# A nanobody against a bacterial SnoaL-like domain protein

The starting design was a nanobody that sat on its target, a bacterial SnoaL-like domain protein, mainly through CDR3.

Target sequence: MTLTKAETVQKENISDAEIVARGWDAVARGDWDTLISDYCEDMIFVMPGQDDVLEGKASFRNALNNLGTALPVGFEITSIRHIGELGEVVSIIEWKSDKVPGGSQLAVLFRLKDAKVLEERWFIDTEQWKAAF

Starting nanobody: QVQLQESGGGLVQAGGSLRLSCAASGRTFRIYTMGWFRQAPGKEREFVAAISRDGSTINYADSVKGRFTISRDNAKNTVYLQMNSLKPEDTAVYYCAASTLRHFPALYDYWGQGTQVTVSS

Modelled complex:
């Protein structure tokens, strides 16, 4: 049963993990139009805590316009890989910044509907994240 | 949702002063940080000033420190930018912005339409 589920679906030409991976590539280029084309209109972006939520593609697009200045000084993703299928993908990320030079970790859960991101949820050590600013 | 409306822009001589206002409406209880940005023709939008909900954290761009003051009246859901000693370089469209993300307060998800400030020499 588990093996069959893991092998059942490579829908279309691109997997859900590949959709997520190309989104991170678009972020690295600052290509917001390409990034947002993979998101649902009613998407949510969620930080730790249940009420730390950005709602809607328009609000997300607005936020992306200032992402470079919103990130910690010297922010760098030092490794990234993607795991998942069937509408759920997790990006496993190691990052560092000038104030967190030893690095830290971030896991991002993406829930997809019809090959578009409906939810992007961050799991991050909030003390280390806060210290990076 | 949140809506932001700027007012108070205009034409002013160098060395003069101007006060901008930004009124927030809608689900304003979700707002944690409010700020001001500006965009001159042909340039990228740049940070000017930001203030936290309780007023305890205030940040300014180096180019405006000592000349501009951000303040906020939570009873009116309004943020202000007092601009003194204005220079022609301050000429821009000024945008109000709000962040609803407590753990990412510099990531602004709501923006106003902007108000023009023109400083003549």
């Amino acid at each position: 049963m588990t093996l069959t589920k893991a092998e059942t679906v490579q829908k279309e030409n691109i997997s859900d993990a590949e959709i997520v991976a190309r989104g991170w590539d678009a972020v690295a280029r600052g290509d917001w139009d390409t990034l947002i084309s993979d998101y649902c209109e009613d998407m949510i972006f969620v930080m730790p805590g249940q009420d730390d939520v950005l709602e809607g593609k328009a609000s997300f697009r607005n936020a992306l316009n200032n992402l470079g200045t919103a990130l910690p000084v010297g922010f760098e993703i030092t490794s990234i890989r993607h795991i998942g299928e069937l509408g759920e993908v997790v990006s496993i990320i190691e990052w560092k910044s000038d104030k967190v030079p030893g690095g830290s970790q971030l896991a991002v859960l993406f829930r997809l509907k019809d090959a578009k991101v409906l939810e992007e949820r961050w799991f991050i050590d909030t003390e280390q994240w806060k210290a990076a600013f | 949702q949140v809506q932001l409306q700027e007012s108070g822009g205009g034409l002013v001589q160098a060395g003069g002063s101007l006060r901008l206002s930004c009124a927030a409406s809608g689900r304003t209880f979700r707002i944690y940080t409010m700020g001001w940005f500006r965009q001159a023709p042909g340039k990228e939008r740049e940070f000017v000033a930001a203030i936290s909900r309780d007023g305890s954290t205030i940040n300014y761009a180096d180019s405006v420190k000592g000349r501009f003051t951000i303040s906020r009246d939570n009873a009116k859901n309004t943020v202000y930018l007092q601009m003194n000693s204005l220079k022609p370089e301050d000429t821009a469209v000024y945008y109000c912005a709000a962040s609803t993300l407590r753990h990412f307060p510099a990531l602004y998800d709501y923006w106003g339409q902007g108000t023009q400030v023109t400083v003549s020499s």

Numbering is sequential along each chain and follows no antibody scheme. Binder L101, F104 and L107 covered a hydrophobic surface that included target F45, M47, L67 and W129. Beside it, binder R102 and H103 engaged target D51 and D52, while R27 and R30 of CDR1 formed salt bridges with target E55. All structures and effects described here came from computation, with no experimental measurement.

## CDR3 at the hydrophobic surface

The first step, A106->F, was predicted to be beneficial. Alanine had rested against target A70, with a backbone hydrogen bond to N66. In a shifted pose, phenylalanine reached target F45, M47, L67, A70, L71, W122 and W129, probably burying much more nonpolar surface. Binder F104 moved toward target K130 and F133, framework F37 and R45 met target T69, and binder R27 lost its salt bridge. This became the running best.

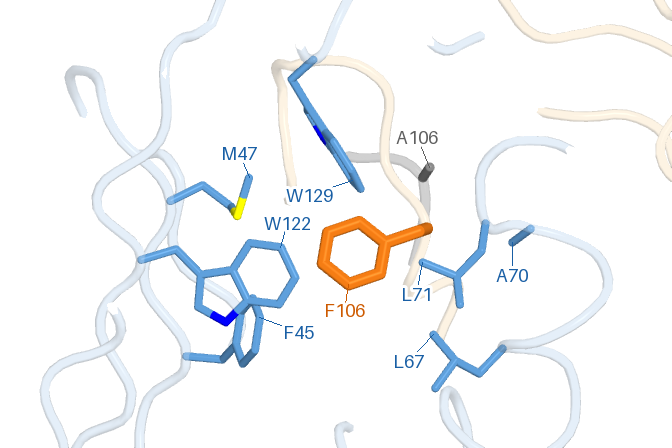
A106->F with the old binder laid onto the new pose, showing the old side chain in gray, the new one in orange and target residues, including F45, M47 and W129, in blue. In every panel, a dashed line is a polar contact in that particular model; the discussion ignores those that don't recur across predictions.

Combining F104->L with F106->W gave a far poorer predicted binder and was not kept. The phenylalanines had covered the hydrophobic surface and neighboring target F133, but the variant could not be placed reliably. Tryptophan may have been too bulky, although its effect cannot be separated from that of the leucine.

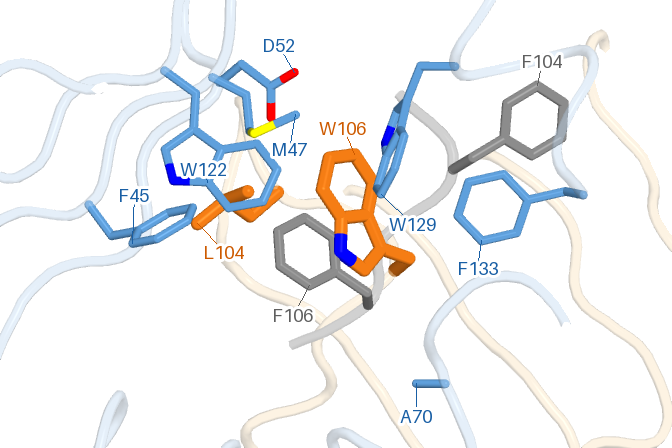
F104->L and F106->W laid onto the earlier pose, near target M47, W122, W129 and F133.

## The polar borders

With H103->F and D109->E, predicted affinity fell, and the running best stood. Phenylalanine lay against target M47, P48, D52 and W129, but could not make histidine's side-chain hydrogen bond to D52. Glutamate kept the backbone bond to target N62 without aspartate's packing against L54 and S59. The pose shifted and the framework left target T69, so the added nonpolar contact apparently did not cover the losses.

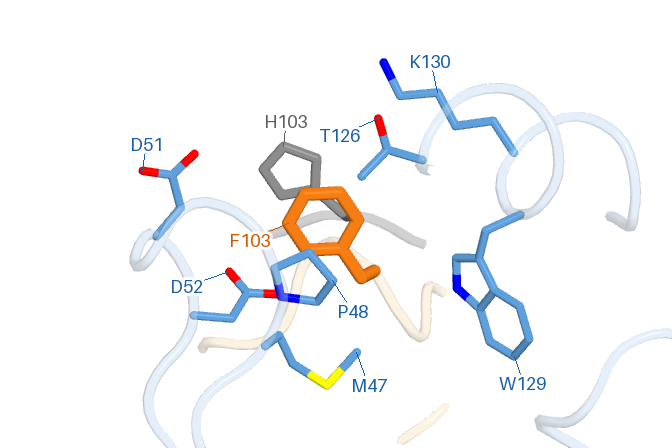
H103->F among target M47, P48, D52 and W129.

H103->D together with D109->E was predicted to stabilize the complex, and both were carried forward. Binder position 103 exchanged its hydrogen bonds to target D52 for a salt bridge with target K130. Binder E109 lay against target L54 and S59, and binder L101 regained contact with L54. Since the previous step also included E109, aspartate was favored over phenylalanine at 103, plausibly through charge pairing. The gain over the running best belongs to the pair.

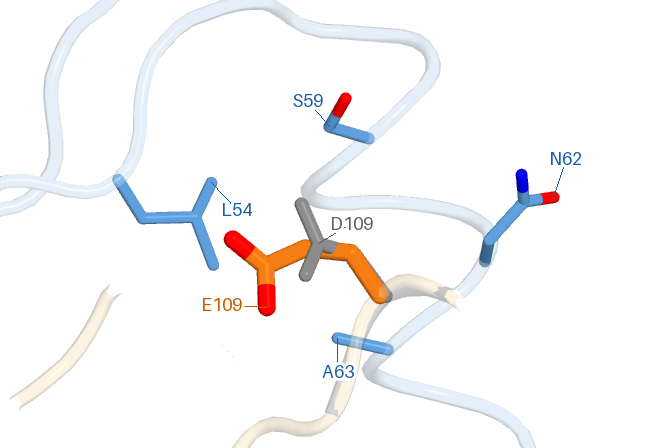
D109->E beside target L54, S59, N62 and A63.

The step combining S99->N and R102->E was predicted to be strongly deleterious and was dropped. Binder position 99 had no lasting target contact in either form. Arginine had formed a salt bridge with target D51 and hydrogen bonds with Q50 and D52, whereas glutamate only grazed D52 in a shifted pose. Repulsion from this acidic loop is a likely cause, though the asparagine may have contributed.

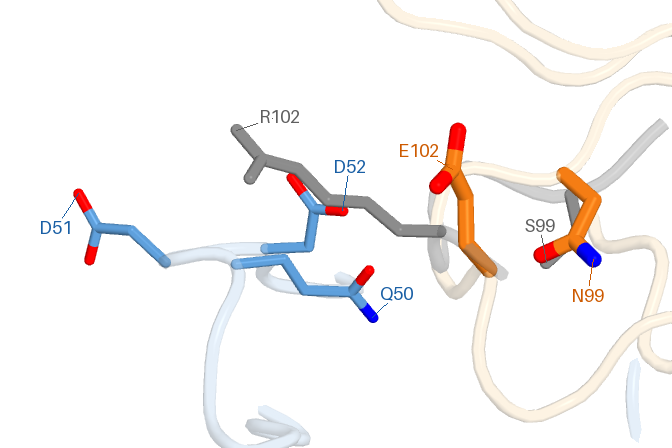
S99->N and R102->E with target Q50, D51 and D52.

## CDR3 between the target's strand and helices

A variant carrying Y108->K and E109->A was predicted to bind much more weakly and was set aside. Tyrosine had leaned on target A70, while lysine lay against target L54. Alanine lost glutamate's contacts with target L54 and S59. The pose moved, and binder T100 lost its hydrogen bond to the backbone of target V53. Either substitution could have unsettled the loop.

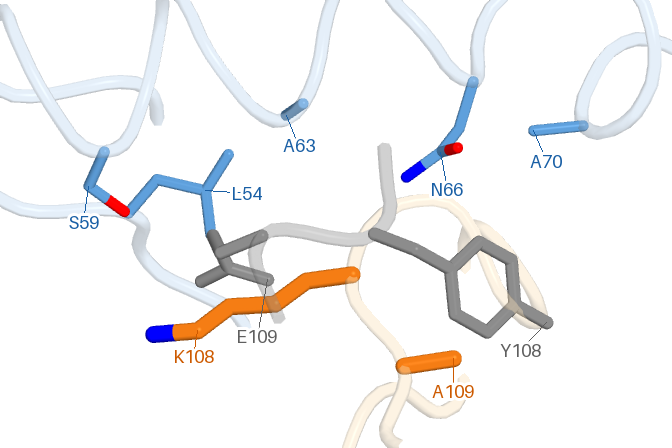
Y108->K and E109->A near target L54, S59 and A70.

The reversion F106->A sharply lowered predicted affinity, so phenylalanine stayed. Of the broad surface the ring had covered, alanine touched only target L71, and the framework contacts with target T69 disappeared. This single substitution supported the idea that position 106 needs enough nonpolar bulk to fill its site.

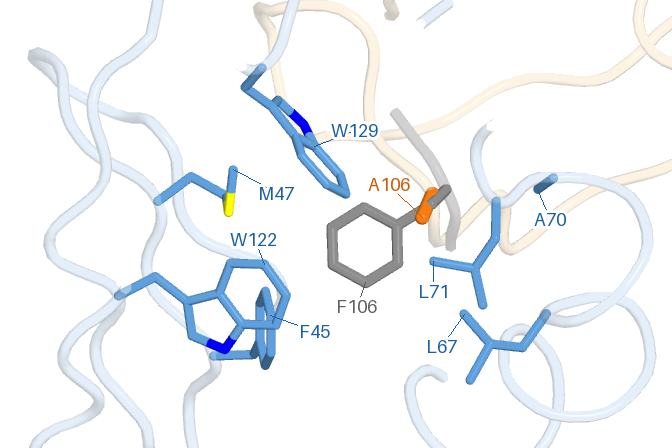
F106->A facing target F45, M47, L71, W122 and W129.

T100->F plus Y108->R was predicted to destabilize the complex severely and was discarded. Threonine had bonded to the backbone of target V53, and tyrosine had contacted target A70. No dependable pose emerged for the variant. Phenylalanine lacks threonine's hydroxyl and arginine adds a charge, but neither can be singled out.

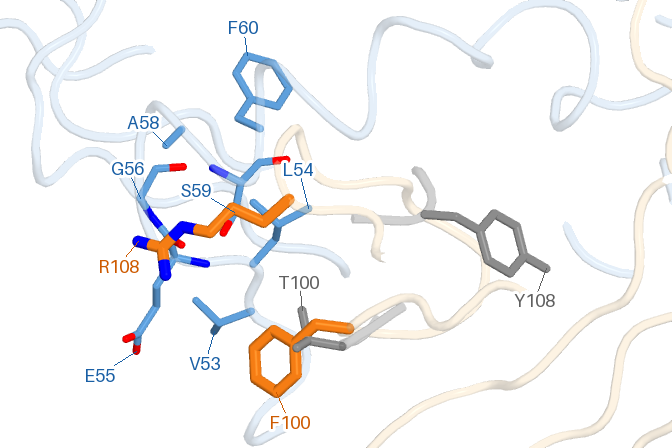
T100->F and Y108->R laid onto the earlier pose, alongside target V53, L54, E55 and S59.

L107->F on its own produced a much poorer predicted binder, and leucine was retained. Leucine had fitted against target F45, L54, F60 and A63. Phenylalanine kept these and added target L64 and L67, but the framework lost target T69 and binder D103 came near the like-charged target D52. The larger ring may have gained local contact at the expense of the overall fit.

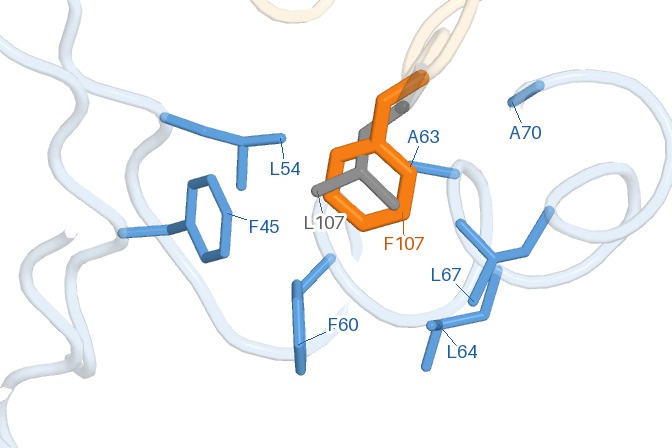
L107->F among target F45, L54, F60, L64 and L67.

After Y108->M, predicted affinity fell steeply, leaving the running best unchanged. Methionine gave up tyrosine's contact with target A70 and merely brushed N62 and A63, while binder F37 lost target T69 and A70. Tyrosine's modest direct contact hardly explains so large an effect, but its ring may have helped seat the framework.

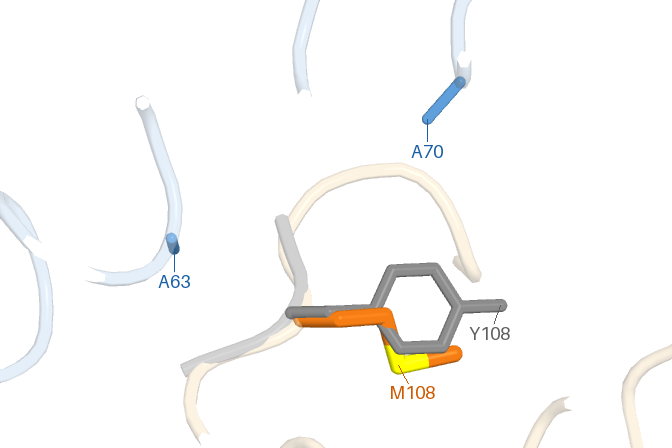
Y108->M near target A63 and A70.

## The acidic loop and neighboring surfaces

Pairing R102->K with L107->N was predicted to be highly deleterious, and neither was kept. No trustworthy pose was available to compare with arginine's hold on target Q50, D51 and D52 or leucine's hydrophobic packing. Lysine preserves the charge, so a polar asparagine facing target F45 and F60 is the likelier problem, though it was not tested alone.

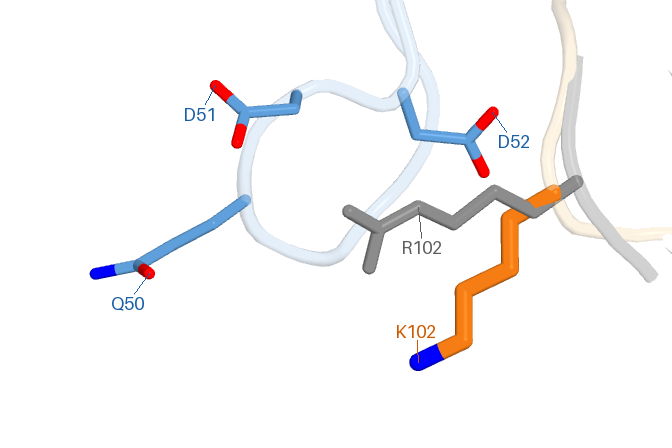
R102->K laid onto the earlier pose, beside target Q50, D51 and D52.

The D103->Y variant was predicted to bind far more weakly and was rejected. It removed the charge that had paired with target K130, and its placement was uncertain. Together with the earlier phenylalanine result, this suggests that a large aromatic side chain suits binder position 103 poorly.

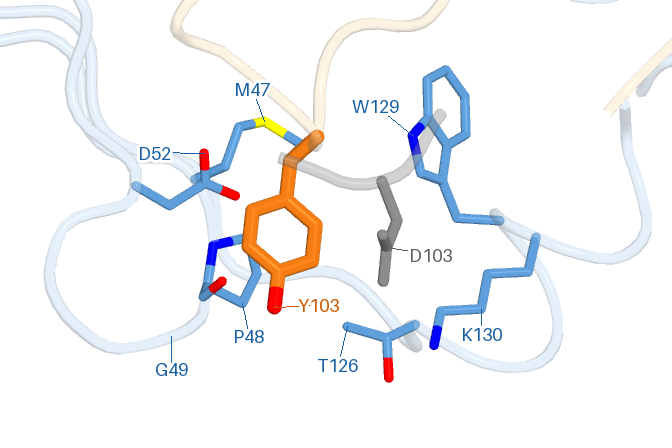
D103->Y laid onto the earlier pose, near target P48, D52, W129 and K130.

R102->K with F106->P was predicted to be roughly neutral, so the running best was not replaced. Lysine kept the hydrogen bonds to target Q50 and D52 but lost the D51 salt bridge. Proline held target F45, M47, W122 and W129 while releasing L67, A70 and L71. New hydrogen bonds from binder R45 to target N66 and from the binder F104 backbone to target W129 may have compensated. In this pairing, a compact nonpolar ring could apparently stand in for an aromatic one.

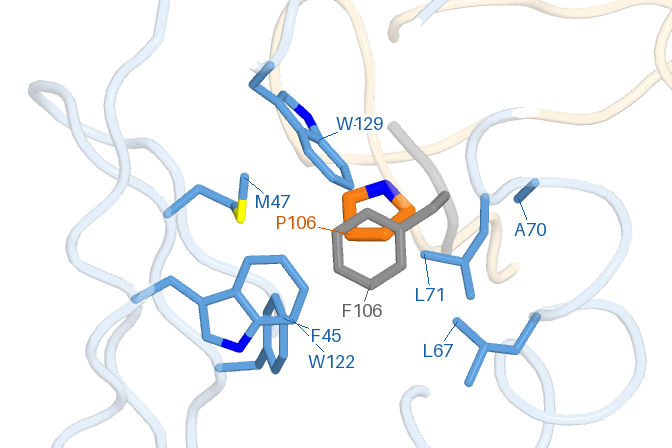
F106->P facing target F45, M47, W122 and W129.

T100->D combined with Y108->A caused a large drop in predicted affinity and was not carried forward. The original residues had contacted target V53 and A70, respectively, but the variant gave no credible pose to explain the loss. Every replacement of binder Y108 fared badly, although only methionine was tested alone.

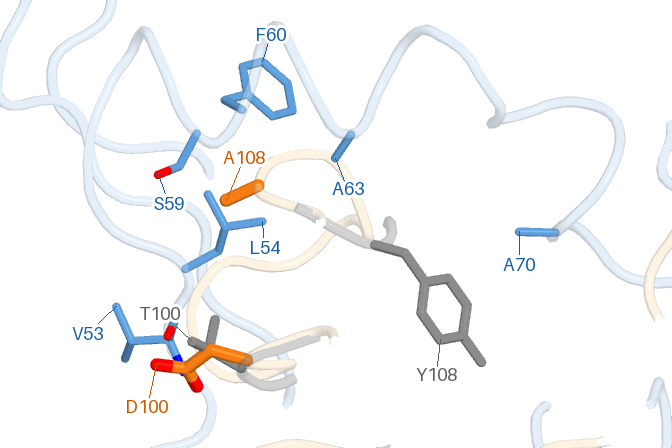
T100->D and Y108->A laid onto the earlier pose, near target V53, L54, A63 and A70.

## CDR1 and CDR2

F29->S in CDR1 with S52->G in CDR2 gave a better predicted binder, and both were kept. Neither position made persistent target contact before or after. Elsewhere, binder R30 gained a salt bridge with target E55, and binder F104 and E109 gained backbone hydrogen bonds to target W129 and N62, respectively. The effect was presumably indirect, perhaps through loop shape, and cannot be assigned to either substitution.

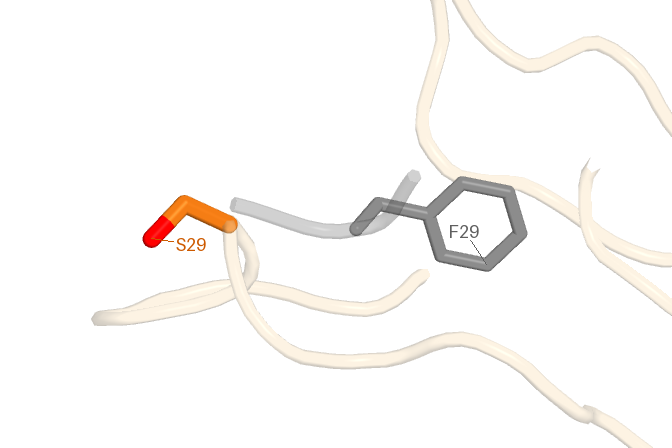
F29->S with the old binder laid onto the new pose and no target residue near enough to draw.

## The whole interface

The best design overall carried F29->S, S52->G, H103->D, A106->F and D109->E, and was predicted to bind much more tightly than the start.

Final nanobody: QVQLQESGGGLVQAGGSLRLSCAASGRTSRIYTMGWFRQAPGKEREFVAAIGRDGSTINYADSVKGRFTISRDNAKNTVYLQMNSLKPEDTAVYYCAASTLRDFPFLYEYWGQGTQVTVSS

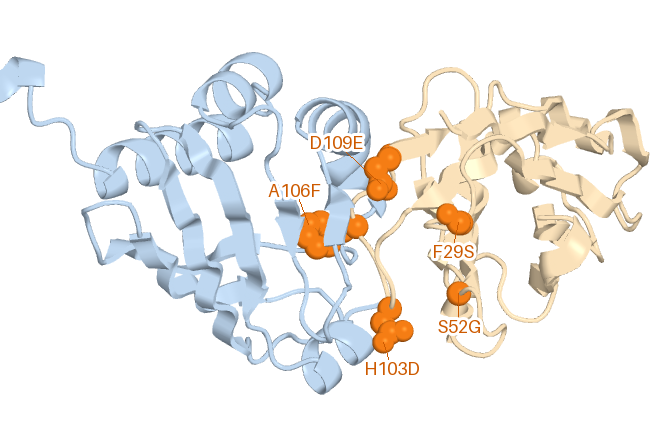
The final complex, with the target in pale blue, the binder in pale orange and side chains that differ from the start as orange spheres.

The predictions favored a nonpolar CDR3 core of L101, F104, F106 and L107. Position 106 did well with phenylalanine against target F45, M47, W122 and W129, and tolerated proline alongside K102. Position 107 preferred leucine to a larger ring.

Around that core, the favored binder had a positive residue at 102 facing the acidic loop, threonine at 100 bonding to the target backbone, tyrosine at 108, and framework F37 and R45 seated on target T69. Binder D103 with E109, and S29 with G52, helped as pairs. The salt bridges to target K130 and D51 were not evident in the final model, so neither appears essential.

The predictions argued against alanine at 106, large aromatics at 103, phenylalanine at 107 and replacing Y108. On the less direct evidence of paired substitutions, they also disfavored an acid at 102, tryptophan at 106, a polar residue at 107 and replacing T100.